The target is the anaerobic benzoate catabolism transcriptional regulator from Clostridia.

Target sequence: MEYFEILGIIVCEMRKEKKMSRKTLAMETGYSSTQIGRLERGKIKNPAYKMIAEIENVLDINMRSEIENFANKSDDKIAGIYKN

Starting antibody Fv, numbered sequentially along each chain: VH: EVQLQESGPSLVKPSQTLSLTCSVTGDSVTSRSWSWIRKFPGNKLEYMGYIDTSGDTYYHPSLKSRISITRDTSKNQYYLQLNSVTTEDTATYYCASYSLDVWGAGTTVTVSS VL: DIVLTQSPATLSVTPGDSVSLSCRASQSIGAHLHWYQQKSHESPRLLIKYASILQSGIPSRFSGSGSGTDFTLSINSVETEDFGMYFCQQSYDYPFTFGGGTKLEIK

Predicted structure:
Amino acid sequence: MEYFEILGIIVCEMRKEKKMSRKTLAMETGYSSTQIGRLERGKIKNPAYKMIAEIENVLDINMRSEIENFANKSDDKIAGIYKN
Amino acid sequence: EVQLQESGPSLVKPSQTLSLTCSVTGDSVTSRSWSWIRKFPGNKLEYMGYIDTSGDTYYHPSLKSRISITRDTSKNQYYLQLNSVTTEDTATYYCASYSLDVWGAGTTVTVSS
Amino acid sequence: DIVLTQSPATLSVTPGDSVSLSCRASQSIGAHLHWYQQKSHESPRLLIKYASILQSGIPSRFSGSGSGTDFTLSINSVETEDFGMYFCQQSYDYPFTFGGGTKLEIK
């Protein structure tokens, strides 16, 4: 599973946990609902750091920590990507 | 190891309230989000809703007017209430973790006069 | 609501056969698709998370693939313990929905 797919899963899951719609996240981050949806589906292979930083701010999360948590709940292949 | 067990009546009359309990062992009921799922006759599954770590809820839109999910931290339990039931609510009810990686054994509820 | 269509409804096989079960989503859901097994008189058991992540304790003969709208659960060399119902479920958008199931039965 590629890094950008994991990122999309994290964004989708953290947004849903806060009961936030894609439209609301789009409005709060200054991106379109279409771009948020593409990110969440893993269709943005090189997401801009600015995009991720805005999402971190709106969702009040640390993306690095969330990726590490995902890796710890998943198989060793994913965990190996982020142990360094 | 997290374990979930449903309890409650197996028979409920139409127009009454269905009340089920899920007992959680091996984890705190406040440490993660918990859901209710039901399986109708004919193998149709429905995700009914969940309660999150803050006690806030999400409900399936078709159930929103008659469903309530609550918890009791002192008993380490969470609950399903479904008001104004009909025969169409006859199903096996499961408690499960939000991500559906842990499931209870299920309890069959028949709605019949 | 996102509709998940599973096919075939029933799949009859001999132990040792390799099989593929299909799940199709009514819109693109990326990798937000999960697979469950349910045997008679048991609760569902999570097999595959996020289309392709095999869960701990699940035999390696199970695998998942797909992204977007078309997903496949594969069982390499079916064993007698594998017969039962298989469901896909999406977590991309609320309400979360399940497919109608595929029954895997002995031929």

All structures and binding outcomes here are computed predictions, with no affinity measurements behind them.

The first candidate changes heavy Tyr58 to Phe and light Ile29 to Val, and scores far below the starting design, which remains the incumbent. The original side chains only graze target Lys19 and Arg41, respectively. Such faint contacts do not explain why the candidate has no reliable pose.

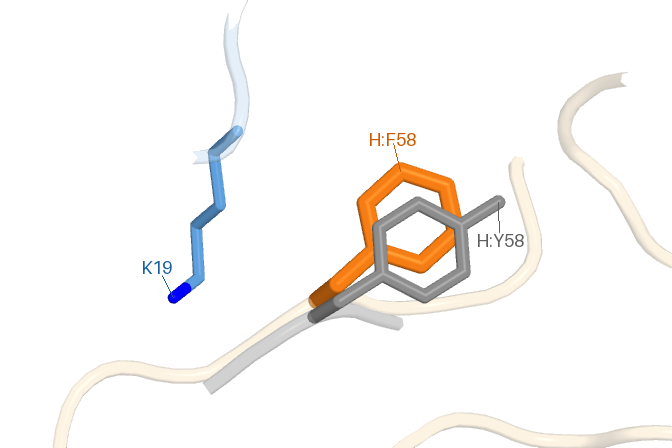
Heavy Tyr58 to Phe near target Lys19, with the old side chain gray, the new one orange and target residues blue. Only one of the repeated predictions is pictured each time, with dashes for its possible hydrogen bonds; only those that persist from model to model count as bonds in the text.

Replacing light Ser52 with Asp and light Asp93 with Trp gives a candidate far below the incumbent. Light Ser52 lies only loosely against target Met1, but light Asp93, in CDR-L3, forms a salt bridge with target Arg22 that an indole cannot reproduce. The complex cannot be modelled with confidence, so any link to that bridge is an inference.

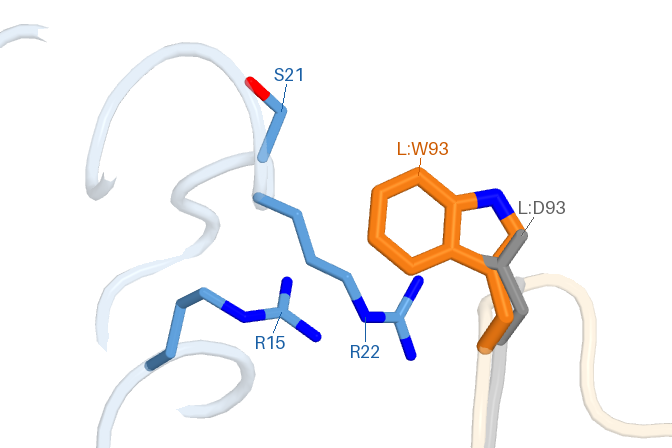
Light Asp93 to Trp, laid onto the earlier pose, with target Arg15, Ser21 and Arg22.

With heavy Asp56 to Ser and light Asp93 to Lys, the candidate scores below the incumbent. Heavy position 56 skims target Lys19 either way. Light Lys93 gives up the salt bridge and brings a like charge near target Arg22, the likelier cost.

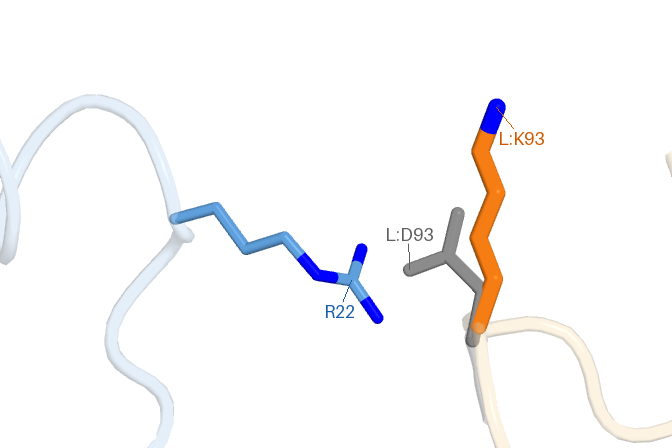
Light Asp93 to Lys beside target Arg22.

Heavy Thr53 to Lys with light Tyr92 to Phe scores above the incumbent, and both replacements are carried forward. Heavy Lys53 gains a slight contact with target Glu17. Light Phe92 loses the tyrosine's side-chain hydrogen bonds to target Arg22 and Arg41 but keeps its backbone bond to Arg22. Its ring still rests on both arginines and now on target Glu40, suggesting that packing matters more here than the hydroxyl.

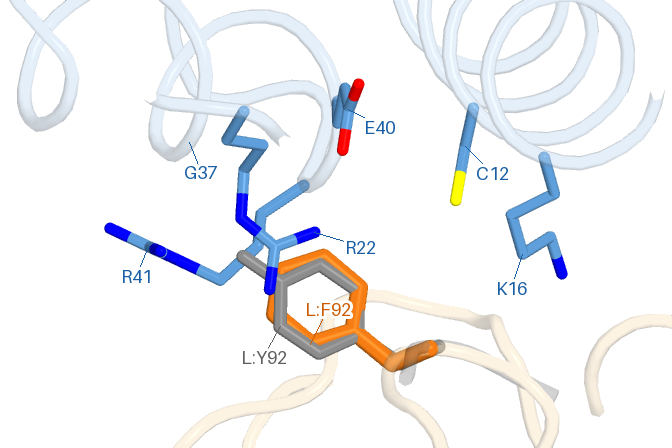
Light Tyr92 to Phe among target Cys12, Lys16, Arg22, Gly37, Glu40 and Arg41.

The candidate carrying heavy Lys53 to Glu and light Ser52 to Val falls far below the incumbent. No dependable pose emerges. A carboxylate might repel target Glu17, but both positions are peripheral and the cause remains unclear.

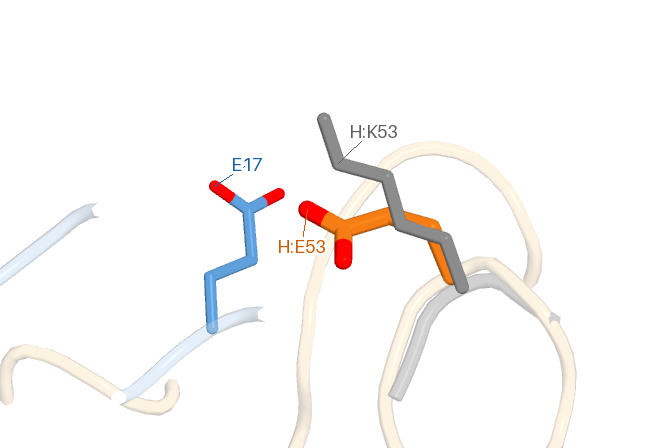
Heavy Lys53 to Glu, laid onto the earlier pose, near target Glu17.

Heavy Lys53 to Pro and light Phe96 to Tyr together score about level with the incumbent, which is retained. The proline has no lasting target contact. Light Tyr96 exchanges packing on target Lys16 for a hydrogen bond to it, while light Tyr50 stops packing on target Glu13. These changes may offset one another.

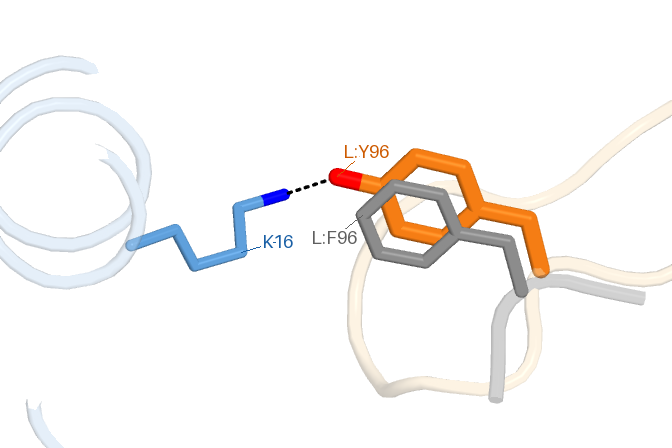
Light Phe96 to Tyr beside target Lys16.

Changing light Tyr50 to Phe and light Phe92 to Trp puts the candidate below the incumbent. Light Phe50, in CDR-L2, still covers target Ile9, Glu13 and Phe70, but loses the hydrogen bond to Glu13 with nothing in exchange. Light Trp92 keeps the earlier contacts and also reaches target Gly37. Either the lost bond or the extra bulk could be responsible.

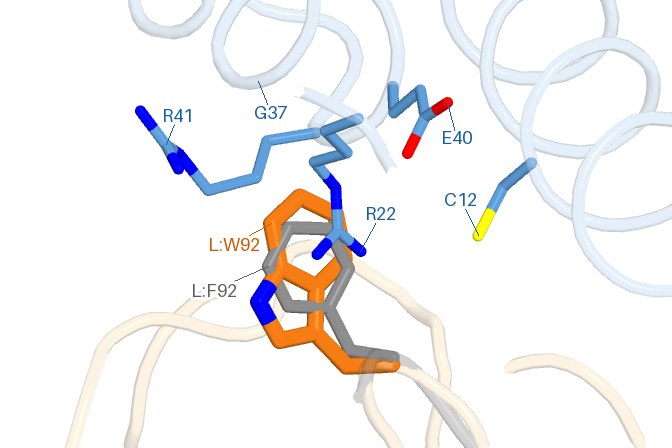
Light Phe92 to Trp among target Cys12, Arg22, Gly37, Glu40 and Arg41.

Heavy Tyr98 to Phe, paired with light Ser28 to Thr, scores far below the incumbent. The CDR-H3 tyrosine brushes target Glu13 and Lys16, the phenylalanine only Glu13. Light Thr28 packs on target Arg41, which the serine now scarcely meets, but the pose moves and light Phe92 loses its packing on target Glu40. That displacement may outweigh the new contact.

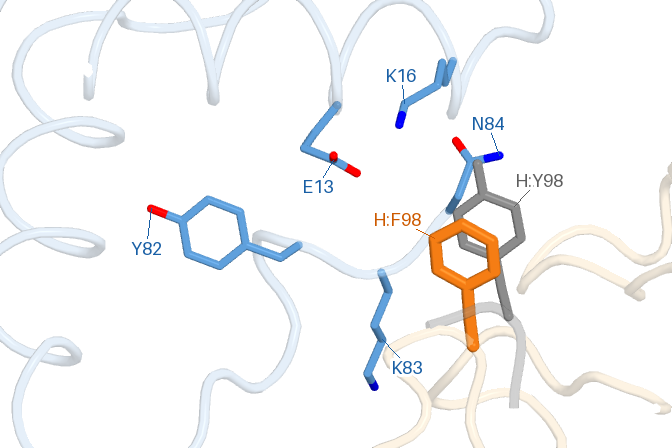
Heavy Tyr98 to Phe with target Glu13, Lys16, Tyr82, Lys83 and Asn84.

A candidate with light Ser91 to Asn and light Asp93 to Gly scores below the incumbent. Light Asn91 keeps the backbone hydrogen bond to target Lys16 and adds a bond to target Glu13. Glycine, however, has no side chain to offer target Arg22, and heavy Tyr50 no longer packs on target Lys19. The added bond apparently does not compensate.

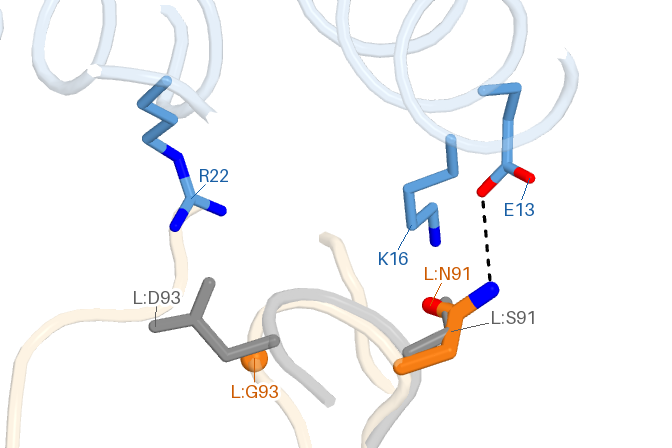
Light Ser91 to Asn and light Asp93 to Gly with target Glu13, Lys16 and Arg22.

Light Ser91 to Leu and light Tyr94 to Phe leave the candidate far below the incumbent. The leucine preserves the backbone bond to target Lys16, but light Phe94 loses both the tyrosine's packing on Lys16 and its hydrogen bond to that residue's backbone. Heavy Asp56 gains a salt bridge with target Lys19, while heavy Tyr50 loses packing on Lys19 and light Tyr50 on target Glu13. The missing hydroxyl or the bulkier leucine could unsettle this region.

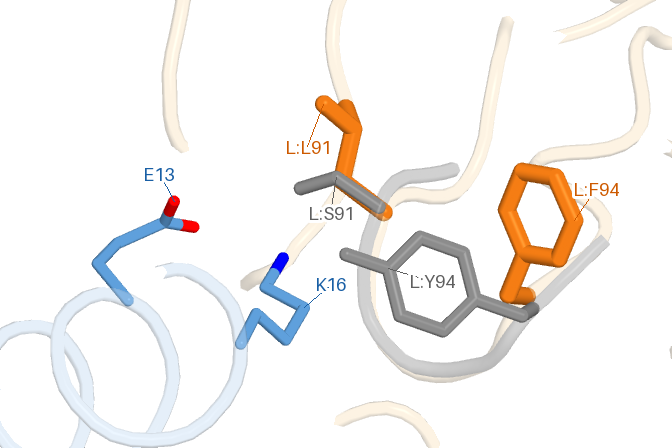
Light Ser91 to Leu and light Tyr94 to Phe with target Glu13 and Lys16.

Combining heavy Tyr58 to Ile with light Asp93 to Gly yields a candidate below the incumbent. Heavy Ile58 packs on target Lys19, which the tyrosine only grazes, but heavy Tyr50 ceases to, and light Tyr94 loses its packing on target Lys16. The salt bridge to target Arg22 disappears again, suggesting that this arginine needs a polar partner.

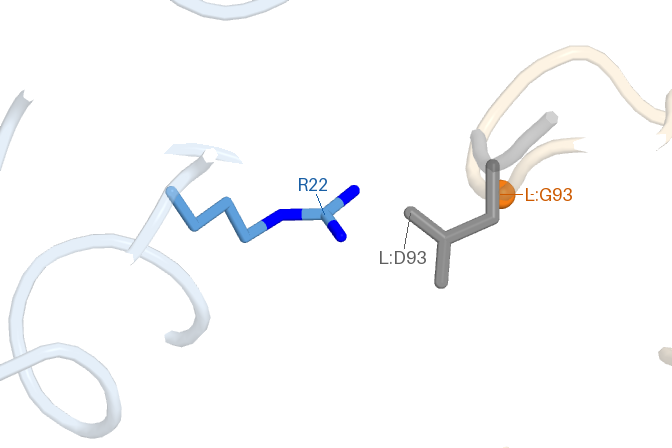
Light Asp93 to Gly beside target Arg22.

Light Ala31 to Leu with light Tyr50 to Trp scores above the incumbent and takes its place. In CDR-L1, the leucine reaches target Met1 and Glu5, where alanine makes no stable contact. Light Trp50 covers target Ile9, Glu13 and Phe70 without the hydrogen bond to Glu13, and light Ile53 loses its packing on Phe70. Broader nonpolar coverage plausibly repays these losses, though neither replacement is tested alone.

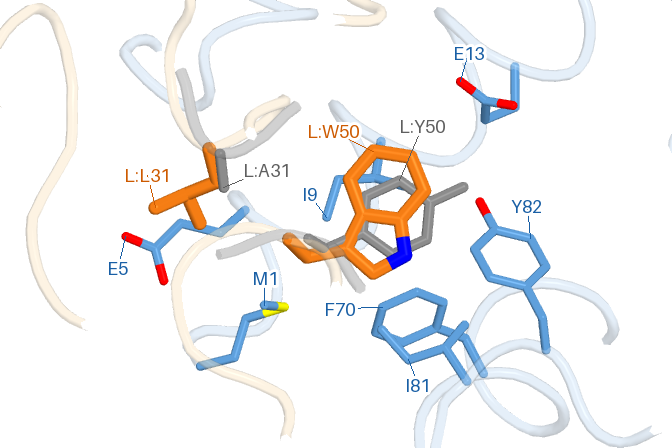
Light Tyr50 to Trp and light Ala31 to Leu with target Met1, Glu5, Ile9, Glu13, Phe70, Ile81 and Tyr82.

When light Ser28 to Thr accompanies light Phe92 to Thr, the candidate scores far below the incumbent. Light Thr92 retains the backbone bond to target Arg22 but none of the ring's packing on target Arg22, Glu40 and Arg41. Light Thr28 again packs on Arg41. Losing the ring is a plausible cause, but Thr28 has now appeared in two large declines and may contribute.

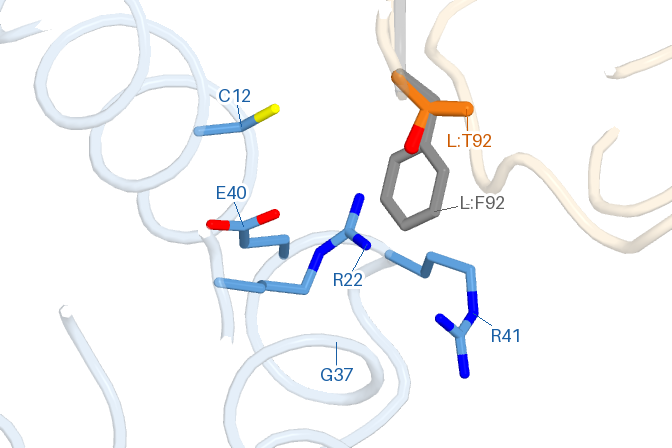
Light Phe92 to Thr among target Cys12, Arg22, Gly37, Glu40 and Arg41.

Light Trp50 to Tyr and light Ser91 to His score below the incumbent. The tyrosine regains its hydrogen bond to target Glu13 but does not pack on it, and the histidine adds bonds to target Glu13 and Lys16. Light Ile53 also gains packing on target Phe70, and light Phe92 on target Cys12. These gains do not account for the decline, although every enlargement of light Ser91 has accompanied one.

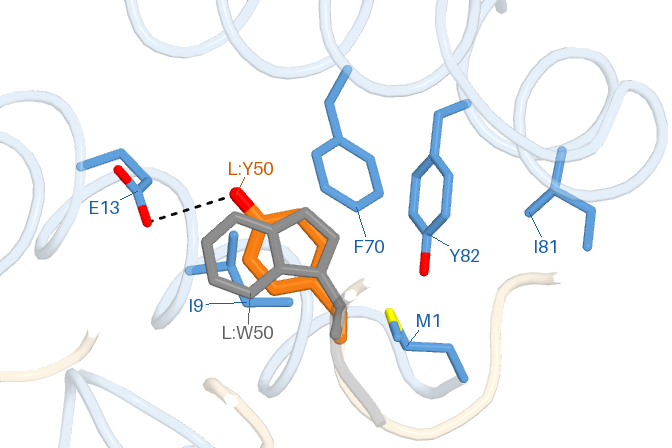
Light Trp50 to Tyr with target Met1, Ile9, Glu13, Phe70, Ile81 and Tyr82.

With heavy Tyr98 to Gln and light Leu31 to His, the candidate roughly ties the incumbent and is not kept. Light His31 packs on target Met1 and Glu5 as leucine does, so reach may matter more than hydrophobicity here. Heavy Gln98 makes no persistent contact, suggesting that the ring is dispensable. Light Ile53 regains target Phe70, while heavy Tyr50 and light Tyr94 lose their bonds to the backbone of target Lys16.

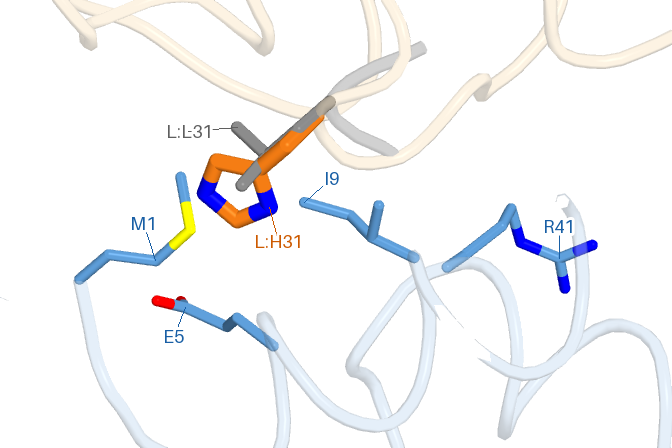
Light Leu31 to His with target Met1, Glu5, Ile9 and Arg41.

The pairing of light Gly30 to Met and light Phe96 to Asn lands far below the incumbent. It has no trustworthy pose. Methionine may crowd a loop where glycine just meets target Arg41, and asparagine removes the ring lying against target Lys16, but neither explanation can be confirmed.

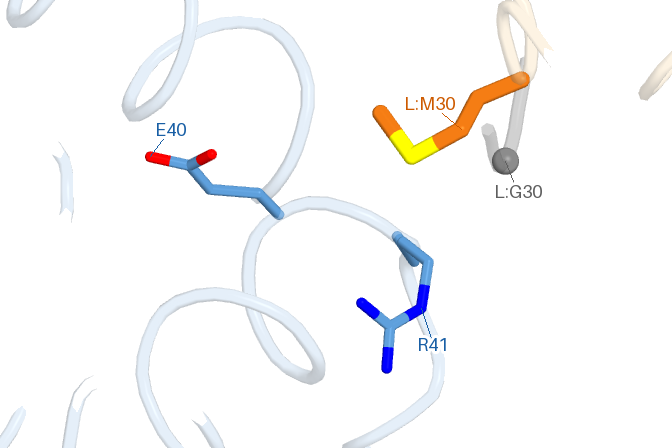
Light Gly30 to Met near target Glu40 and Arg41.

Heavy Tyr50 to Asp with light Asp93 to Asn scores above the incumbent, and both replacements are kept. In CDR-H2, heavy Asp50 trades packing on target Lys19 and a bond to the backbone of target Lys16 for a salt bridge with Lys19, taking over that role from heavy Asp52. Light Tyr94 leaves Lys16 and hydrogen-bonds to Lys19. Light Asn93 holds target Arg22 through a neutral hydrogen bond. The gain may come from the reorganization around Lys19, with asparagine preserving the polar partnership that Trp, Lys and Gly lack.

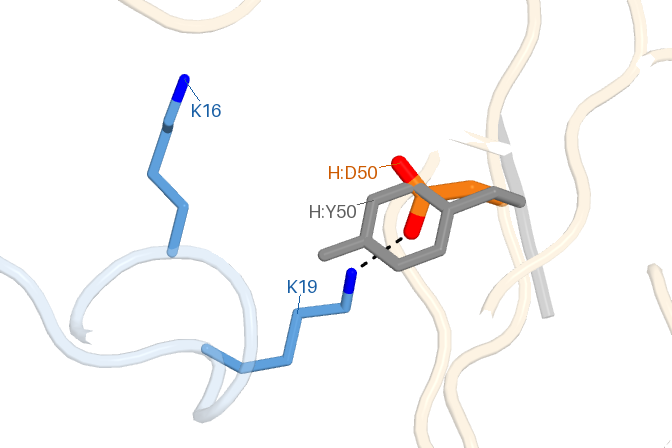
Heavy Tyr50 to Asp with target Lys16 and Lys19.

This design is the best overall, scoring far above the start with a confidently predicted interface. It carries heavy Asp50 and Lys53, and light Leu31, Trp50, Phe92 and Asn93.

Final sequence: VH: EVQLQESGPSLVKPSQTLSLTCSVTGDSVTSRSWSWIRKFPGNKLEYMGDIDKSGDTYYHPSLKSRISITRDTSKNQYYLQLNSVTTEDTATYYCASYSLDVWGAGTTVTVSS VL: DIVLTQSPATLSVTPGDSVSLSCRASQSIGLHLHWYQQKSHESPRLLIKWASILQSGIPSRFSGSGSGTDFTLSINSVETEDFGMYFCQQSFNYPFTFGGGTKLEIK

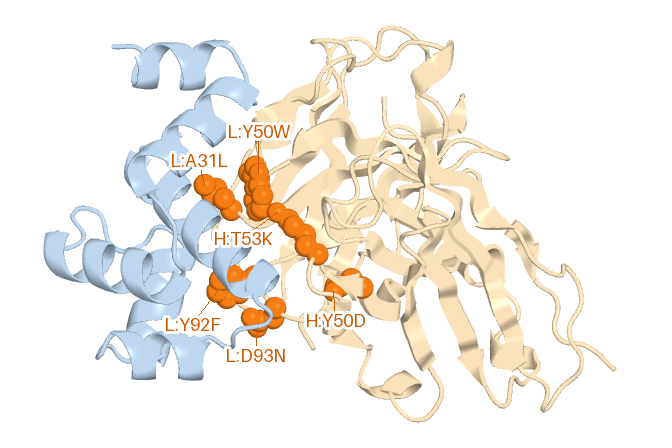
The final complex, with the target pale blue, the binder pale orange and side chains that differ from the start as orange spheres.

The predictions favor an interface carried mostly by the light chain. Target Ile9, Glu13 and Phe70 suit a broad aromatic at light 50, and target Met1 and Glu5 a side chain as long as Leu or His at light 31. Alongside them, light Ile53 covers target Met1 and Ile78, and light His32 packs on target Ile9 and Cys12 and bonds to the backbone of target Glu40.

The target's basic residues take a mixture of rings and polar groups. Favored are Phe at light 92 against target Arg22, Glu40 and Arg41, Asn or Asp at light 93 for Arg22, and a small Ser91 and an aromatic at light 96 beside target Lys16. Target Lys19 suits a carboxylate at heavy 50 together with the hydroxyl of light Tyr94.

The predictions disfavor leaving target Arg22 without a side-chain partner, removing the ring at light 92 or 96, enlarging light Ser91, and placing Thr at light 28. Because replacements come in pairs, each preference is an inference, and added contacts alone do not ensure stronger predicted binding.